The starting design is a 116-residue nanobody (VHH) set against a CYTH domain-containing protein from Thermosporothrix. Every structure and effect described here comes from computational prediction, not measurement. Residues are numbered sequentially along each chain, without an antibody numbering scheme.

Target sequence, possibly one domain of the protein: MIEVEYKGRLTPEMLNTVHYKLQTSSAPKTIQNTDIYYDTANWDLLRQAVFVRIRNQHVLEFKFNEHKDRSHIQSTEHTFFLADMNASWNNLFTSFLPDWQPASTIEEAIARNALSPLATIRNTRQIYTYQAMKISIDHVEELGDFLEIEIQCESTAELPLAHQRISSFLEDLPFQRLKVGYVELWLQKFNHKAYEVGHYQ

Starting binder sequence: EVQLQASGGGLVQAGGSLRLSCAASRSISLFFEMGWYRQAPGKQRELVASIELSGIINYPDSVKGRFAISRDNAENTVYLQMNSLKPEDTAVYYCNTFTLDEREFWGQGTQVTVSS

Folding the sequences together gives this model.
């Protein structure tokens, strides 16, 4: 799956316009997310722009970019439900960490491979589904308020329409697209050394 | 991918009862929330009942005390028990889930018709 994602800071004025645009949608879902990002002590994943997180102790996600063309770069996401008892995530870890020691559970894998928390992001999220877009209004502890809009695509052929839909929704908003995620913003604020290791542009 | 299959609709006299079932293709422990919605002709779809992973249950006032949502984790199924049915409960009923990776899935509808 290819994720097309637009993220930007949210002002009170933008919030009013967003709510107006969404007034005919279903009521939002409100979710509390605690995301713990993991890396090695030497930040080996961050140095490759690979982000590994566990959300709410249930969902393991890998996020990285498989292409170098910045004009069309969208992140690749691989998602694993830890309750599925499917350890295929070992293959992705091996792809990025050559000395990876496979394990049957994520807790064992973290301990065996000396992974430790890189950042913890706490977010209160209101999610709307609107015209095939997932639209999130986020309050992120320590970072502020954000608007996120994403579309999942199965192929690169779908990307132009996905960008067009998101751009149309944003047309009358003073939206400034961020090029980084919440983890990078968190590192910028709370772990400058790790932030400097990453390649955010 | 999640597939939801709703069943149990039908024709019933006012005052009667029906039990709807929604069978999921994945473990329902992977769902943040499961719910039932209904849509009558010419009206907007509305929430009828929801149950969160935590066990929190929500009902609108129009059905509170008459309808009960429950789940069976071993069968990956969510149920809606509908009692004291009224003609205004006539609608197509849909089950819905919101997964832990924040994706929404809908089942096919099942028709409930309550005759006066």
């Amino acid at each position: 799956m290819i994720e097309v994602e637009y993220k930007g800071r949210l002002t009170p004025e933008m919030l009013n316009t967003v709510h107006y645009k969404l007034q005919t949608s279903s009521a939002p879902k409100t979710i509390q997310n605690t995301d713990i990002y993991y890396d090695t002590a030497n930040w080996d994943l961050l140095r490759q722009a690979v982000f590994v997180r566990i959300r709410n102790q249930h969902v393991l996600e890998f996020k990285f970019n498989e292409h170098k063309d910045r004009s069309h770069i969208q992140s690749t996401e691989h998602t694993f439900f830890l309750a599925d008892m499917n350890a295929s995530w070992n293959n992705l870890f091996t792809s990025f960490l050559p000395d990876w020691q496979p394990a049957s559970t994520i807790e064992e894998a973290i301990a065996r491979n000396a992974l430790s928390p890189l950042a913890t992001i706490r977010n209160t999220r209101q999610i709307y589904t609107y015209q095939a877009m997932k639209i999130s209004i986020d309050h992120v502890e320590e970072l502020g308020d954000f608007l996120e809009i994403e579309i999942q695509c199965e192929s690169t052929a779908e990307l132009p329409l996905a960008h067009q839909r998101i751009s149309s929704f944003l047309e009358d908003l003073p939206f400034q697209r961020l090029k980084v995620g919440y983890v990078e913003l968190w590192l910028q604020k709370f772990n400058h050394k790790a932030y400097e290791v990453g390649h955010y542009q | 991918e999640v597939q939801l299959q709703a069943s149990g609709g039908g024709l019933v006299q006012a005052g009667g009862s029906l039990r709807l079932s929604c069978a999921a293709s994945r473990s329902i422990s992977l769902f943040f929330e499961m719910g039932w919605y209904r849509q009558a002709p010419g009206k907007q779809r509305e929430l009828v009942a929801s149950i969160e992973l935590s066990g929190i249950i929500n009902y609108p006032d129009s059905v509170k005390g008459r309808f009960a949502i429950s789940r069976d984790n071993a069968e990956n199924t969510v149920y809606l028990q509908m009692n004291s049915l009224k003609p205004e409960d006539t609608a197509v009923y849909y089950c819905n889930t919101f997964t832990l990776d924040e994706r929404e899935f809908w089942g096919q509808g099942t028709q409930v018709t309550v005759s006066s």

The binder sits mainly on the target's β-strands. From CDR3, F98 lies against target K29, I31 and I127, L100 against H58 and F81, and D101 against F81. Binder E102 touches target I31 and I127, hydrogen-bonds to N33, and forms salt bridges with R55, R125 and K134. From CDR1, R26 and L30 meet target F81, R26 also pairs with D84, and F32 rests on I31. Binder E33 and framework Y37 hold target K29 through a salt bridge and a hydrogen bond, respectively.

Each candidate is built on, and compared with, the best design so far, called the reference. Replacements always refer to the binder.

## Candidate 1: E102D

Our model suggests that E102D greatly hinders recognition of the target. The reference glutamate in CDR3 reaches three basic target residues, R55, R125 and K134, whereas the aspartate variant cannot be placed reliably. Aspartate keeps the charge but is one methylene shorter, so reach probably matters here. The starting design remains the reference.

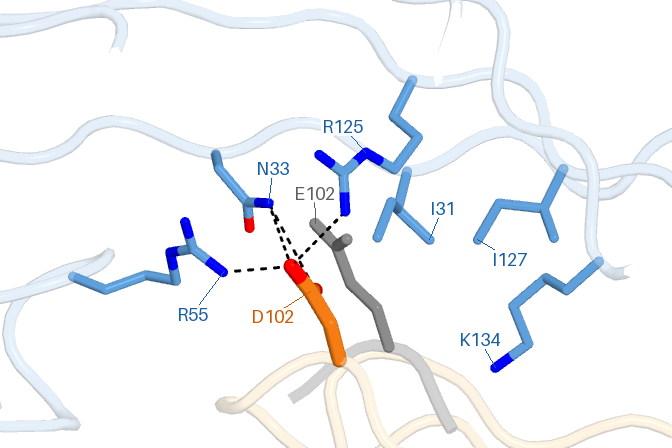
E102D beside target N33, R55, R125 and K134, with the old side chain in gray, the new one in orange and target residues in blue. These views use one predicted model apiece and draw its polar contacts as dashes; the text counts only contacts that most of the models share.

## Candidate 2: L100W

Introduced into the binder, L100W gives a predicted affinity that is much improved. Leucine in this CDR3 position touches target H58 and F81; tryptophan lies against I31, N56 and H58 and hydrogen-bonds to H58. Binder T99 now meets target F81, while binder E102 leaves target I31. The broad indole, with its polar NH, plausibly suits this partly polar surface better than a small hydrocarbon. This candidate becomes the reference.

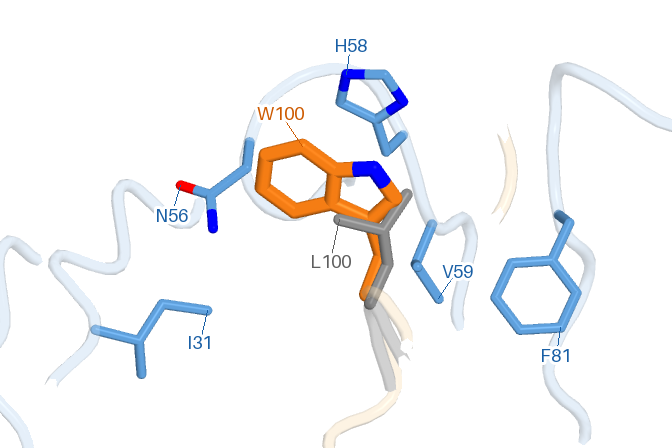
L100W with target I31, N56, H58, V59 and F81.

## Candidate 3: D101K

Given D101K, the variant is expected to fall far short of the reference in binding the target. The CDR3 aspartate rests on target F81, but the lysine only grazes K134. The binder gains a few packing contacts elsewhere, yet loses its R26 salt bridge to target D84, its Y37 hydrogen bond to K29 and its T99 contact with F81. In this setting, the charge reversal seems to unsettle the wider interface, and it is dropped.

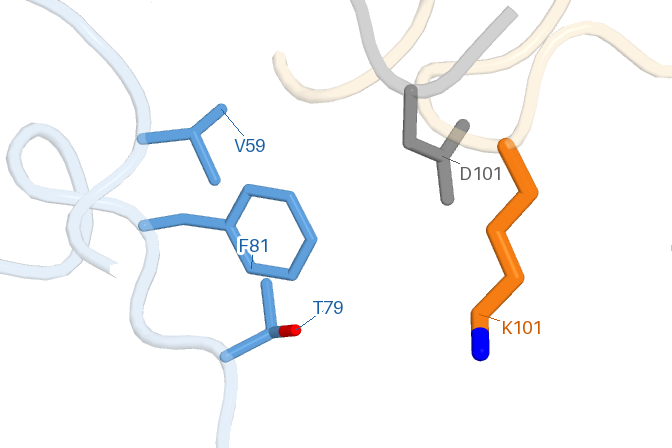
D101K with target V59, T79 and F81.

## Candidate 4: F32Y/L53F/I56S/F98L

In the presence of F32Y/L53F/I56S/F98L, modelled binding to the target appears enhanced. In CDR1, tyrosine rests on target I31 as phenylalanine does. In CDR3, the smaller L98 keeps target K29 but gives up I127, and binder E102 regains target I31. Neither CDR2 newcomer, F53 or S56, makes a lasting contact. These shifts do not clearly explain the gain, and no single replacement can be credited. All four enter the reference.

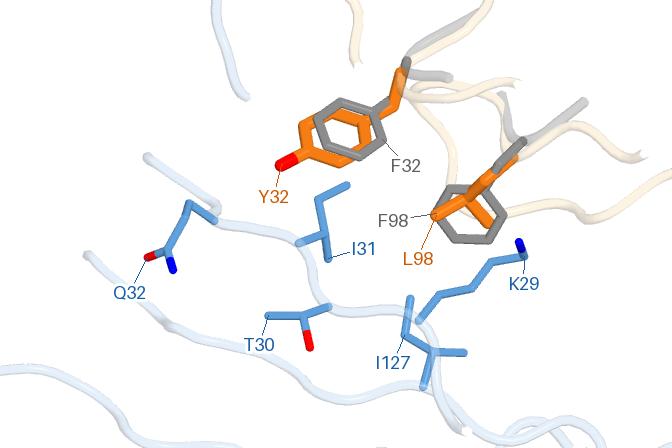
F98L and F32Y with target K29, I31, Q32 and I127.

## Candidate 5: L30N

Benchmarked against the reference, the L30N variant ranks lower for predicted binding. Both side chains at this CDR1 position touch target F81, so the partner is unchanged. A polar amide is probably a poorer companion for a phenyl ring than leucine's hydrocarbon. Leucine stays.

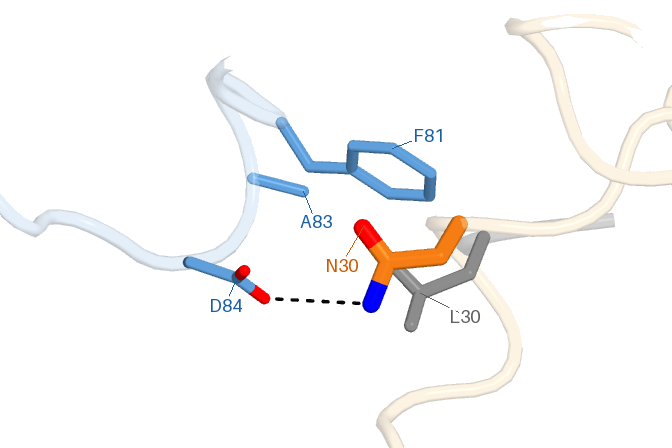
L30N with target F81, A83 and D84.

## Candidate 6: L30G/Y32F/E52R/E102D

For L30G/Y32F/E52R/E102D, the predicted effect on binding is strongly unfavorable. The binder shifts on the target. Its G30 hardly reaches target F81, F32 stays on I31, and R52 hydrogen-bonds to the backbone of T30. Binder D102 retains target R125 and I127 but loses I31, N33, R55 and K134. Despite some new contacts, the hydrogen bonds from binder Y37 and W100 also disappear. Blame cannot be apportioned, although the result agrees with that of E102D alone. The reference stands.

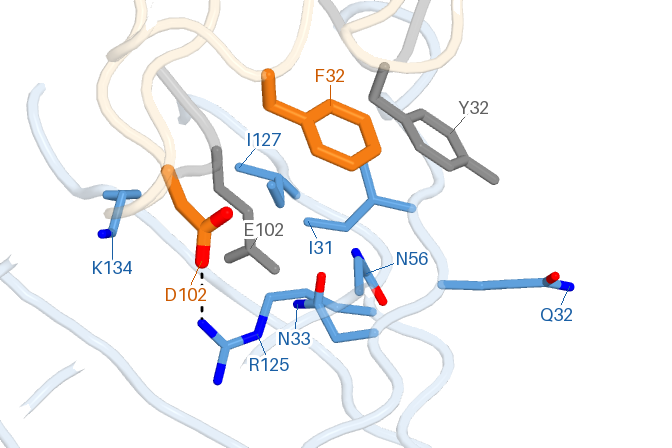
E102D and Y32F with target I31, Q32, N33, R125 and K134.

## Candidate 7: E102V

Our model suggests that E102V severely hinders recognition of the target. Valine touches target I31, and its backbone hydrogen-bonds to K134, but all three salt bridges and the hydrogen bond to N33 are gone. Binder L98 also moves from target K29 to I127. A short, neutral side chain presumably leaves the basic cluster without a countercharge. Glutamate is retained.

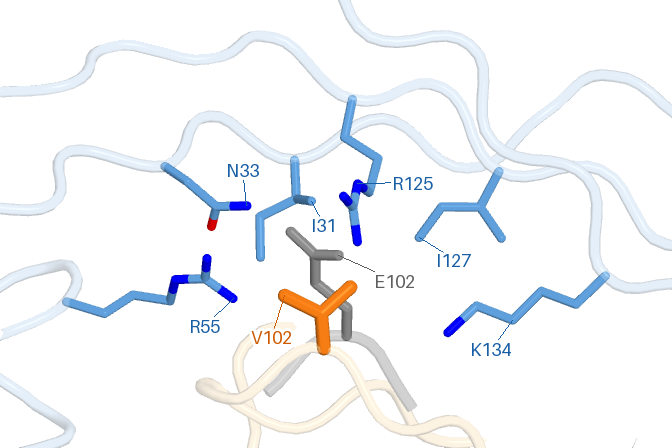
E102V with target I31, N33, R55, R125 and K134.

## Candidate 8: E104D

Introduced into the binder, E104D gives a predicted affinity that is essentially conserved. The CDR3 glutamate both lies along target K29 and pairs with its charge. Aspartate keeps only the salt bridge, and binder E33 loses its own bridge to that lysine. A flexible lysine can probably accommodate either length of acid. With nothing gained, the reference keeps E104.

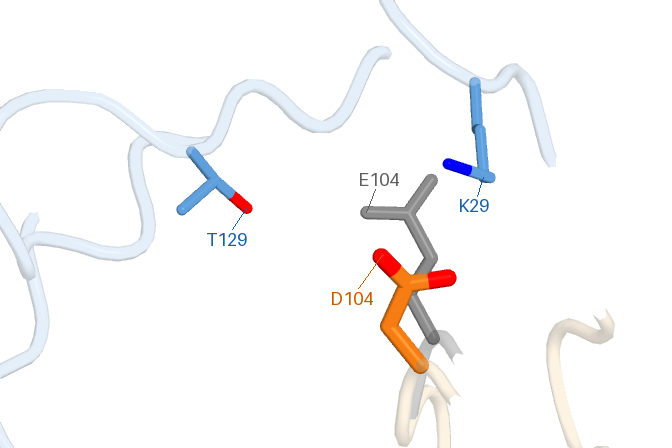
E104D with target K29 and T129.

## Candidate 9: E52R

Given E52R, the variant is expected to roughly equal the reference in binding the target. The CDR2 glutamate has no consistent target partner, while arginine reaches the backbone of target T30 with a hydrogen bond. Such a peripheral bond may be worth little more than the bonds to water it displaces. The replacement is not carried forward.

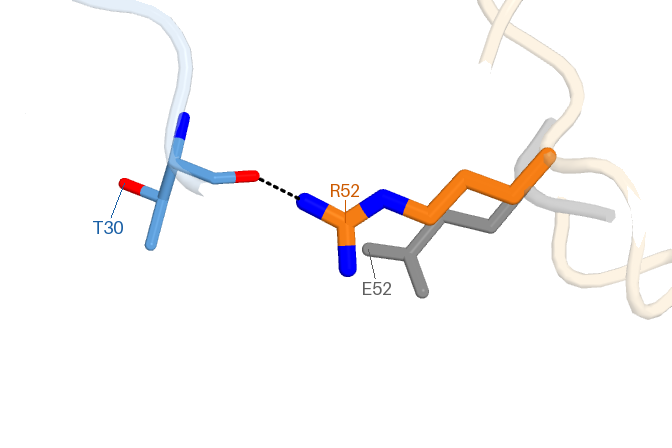
E52R with target T30.

## Candidate 10: L30R/Y32F/S54N/D101K

In the presence of L30R/Y32F/S54N/D101K, modelled binding appears largely unaffected. Binder R30 trades packing on target F81 for a salt bridge with D84, and K101 trades V59 and F81 for a hydrogen bond to T79. Binder F32 stays on target I31, and position 54 remains out of steady contact. Binder F53 and W100 gain packing, but W100 and E102 each lose a hydrogen bond. Gains and losses may cancel, and the reference is unchanged.

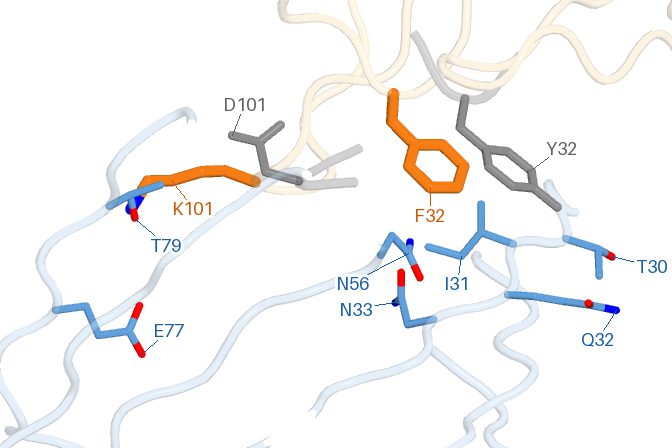
D101K and Y32F with target I31, Q32, E77 and T79.

## Candidate 11: D101K

Benchmarked against the reference, the D101K variant ranks higher for predicted binding. Lysine lies against target T79, whereas aspartate touches V59 and F81. Elsewhere, binder S29 hydrogen-bonds to target D84, Y32 bonds to the backbone of Q32, and F53 meets N56. Binder W100 loses its hydrogen bond to target H58, and E102 loses N33 and R55.

The same replacement fares badly in candidate 3, before F32Y/L53F/I56S/F98L. Its value therefore seems to depend on its surroundings, and two of the new contacts do involve residues from that set. This candidate becomes the reference.

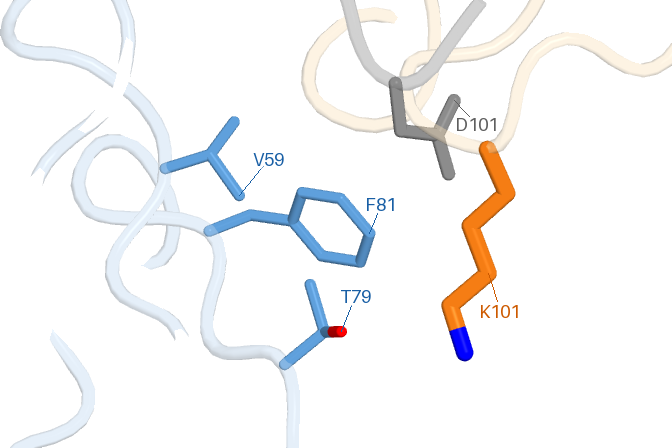
D101K with target V59, T79 and F81.

## Candidate 12: S29G/L30H/L98D/K101M

With S29G/L30H/L98D/K101M, the computed effect on binding is markedly unfavorable. Binder G29 loses the hydrogen bond to target D84, though H30 supplies one and still touches F81. Binder M101 spreads over target V59, T79 and F81. Binder D98 forms a salt bridge with target K29, but that lysine loses its bonds to binder E33 and Y37 and its packing with E104. The extra acid may disrupt an already satisfied site, although it is not tested alone. None of the four is kept.

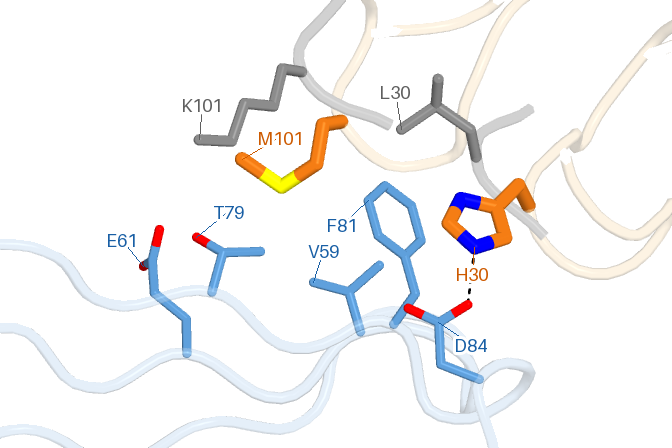
K101M and L30H with target V59, T79, F81 and D84.

## Candidate 13: E102M

Our model suggests that E102M hinders recognition of the target. Methionine preserves the packing on target I31 and I127, and its backbone bonds to K134, but the salt bridges to R125 and K134 vanish. The penalty is milder than for valine or aspartate, albeit against a different reference. This suggests that glutamate offers both a long aliphatic stem and a charge, and that methionine replaces only the stem. E102 stays.

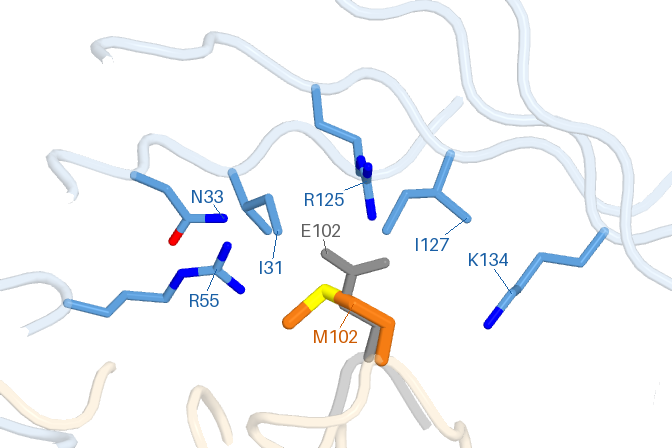
E102M with target I31, R125, I127 and K134.

## Candidate 14: S29T/Y32L/F53N/E102R

Introduced into the binder, S29T/Y32L/F53N/E102R gives a predicted affinity that is severely compromised. No dependable arrangement of the complex emerges, so the new contacts cannot be read. The replaced residues engage target D84, I31, Q32, N56, H58 and the basic cluster. An arginine facing target R125 and K134 would likely be repelled, but the loss of two aromatic rings may also contribute. The set is discarded.

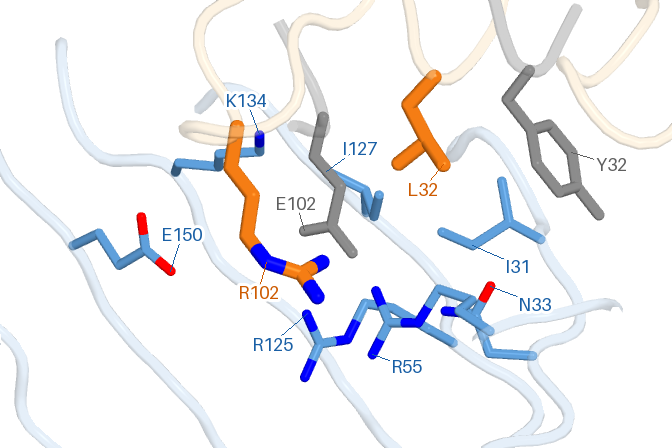
E102R and Y32L with target I31, R55, R125 and K134.

## Candidate 15: Y32M

Given Y32M, the variant is expected to fall well short of the reference in binding the target. Methionine still touches target I31 but lacks tyrosine's hydrogen bond to the Q32 backbone, and a restored salt bridge from binder E102 to target R55 does not compensate. Since phenylalanine also occupies this position in better-faring designs, the rigid ring may matter as well as the bond. Tyrosine is retained.

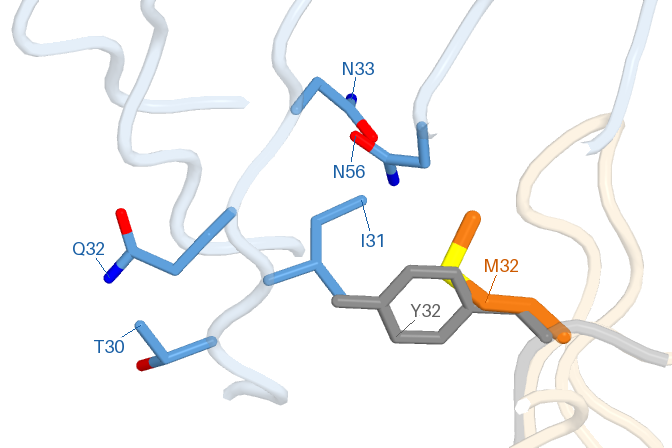
Y32M with target T30, I31, Q32 and N33.

## Candidate 16: W100I

In the presence of W100I, modelled binding appears greatly diminished. Tryptophan here spans target R55, N56, H58, V59 and F81, while isoleucine reaches only F81. Binder K101 also loses target T79, although E102 regains R55. As with leucine, an aliphatic side chain seems too small to cover this patch. The reference keeps W100.

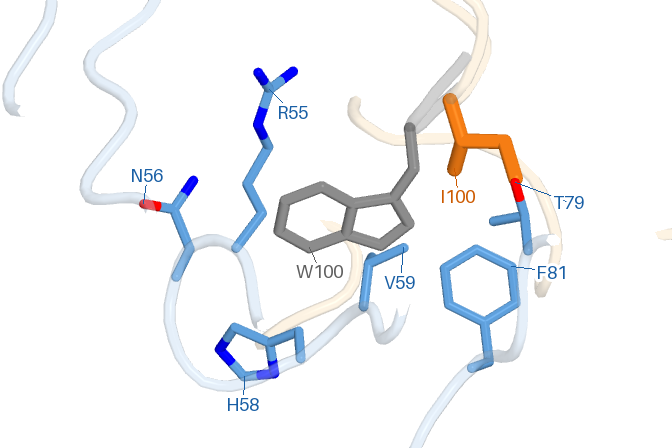
W100I with target R55, N56, H58, V59 and F81.

## The resulting design

The best design overall is candidate 11, carrying F32Y/L53F/I56S/F98L/L100W/D101K. It is predicted to bind far better than the starting design, and its interface is modelled with confidence.

Final binder sequence: EVQLQASGGGLVQAGGSLRLSCAASRSISLFYEMGWYRQAPGKQRELVASIEFSGSINYPDSVKGRFAISRDNAENTVYLQMNSLKPEDTAVYYCNTLTWKEREFWGQGTQVTVSS

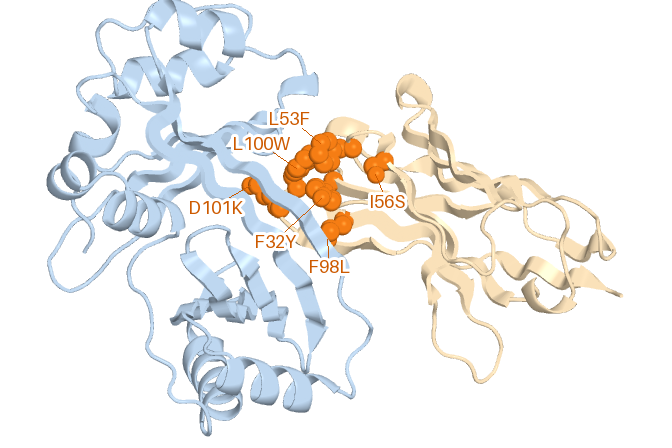
The whole final complex, with the target in pale blue, the binder in pale orange and side chains that differ from the start as orange spheres.

## What this target wants

The predictions favor an interface carried by three binder positions: tryptophan at 100 to cover the target from R55 and H58 across to F81, glutamate at 102 to lie along I31 and I127 and pair with R125 and K134, and an aromatic residue at 32, preferably tyrosine, against I31 and Q32.

Around these, they favor leucine over asparagine at binder position 30, beside target F81. Lysine at binder position 101, beside target T79, is favored only once F32Y/L53F/I56S/F98L is present. Target K29 is held by binder E33, Y37, N96, L98 and E104, with either acid tolerated at 104. Binder position 52 accepts glutamate or arginine.

The predictions argue against shortening or neutralizing binder E102 and against exchanging the rings at 32 or 100 for non-aromatic side chains. More tentatively, since the evidence comes from combined replacements, they disfavor a positive charge at 102 and another acid at 98.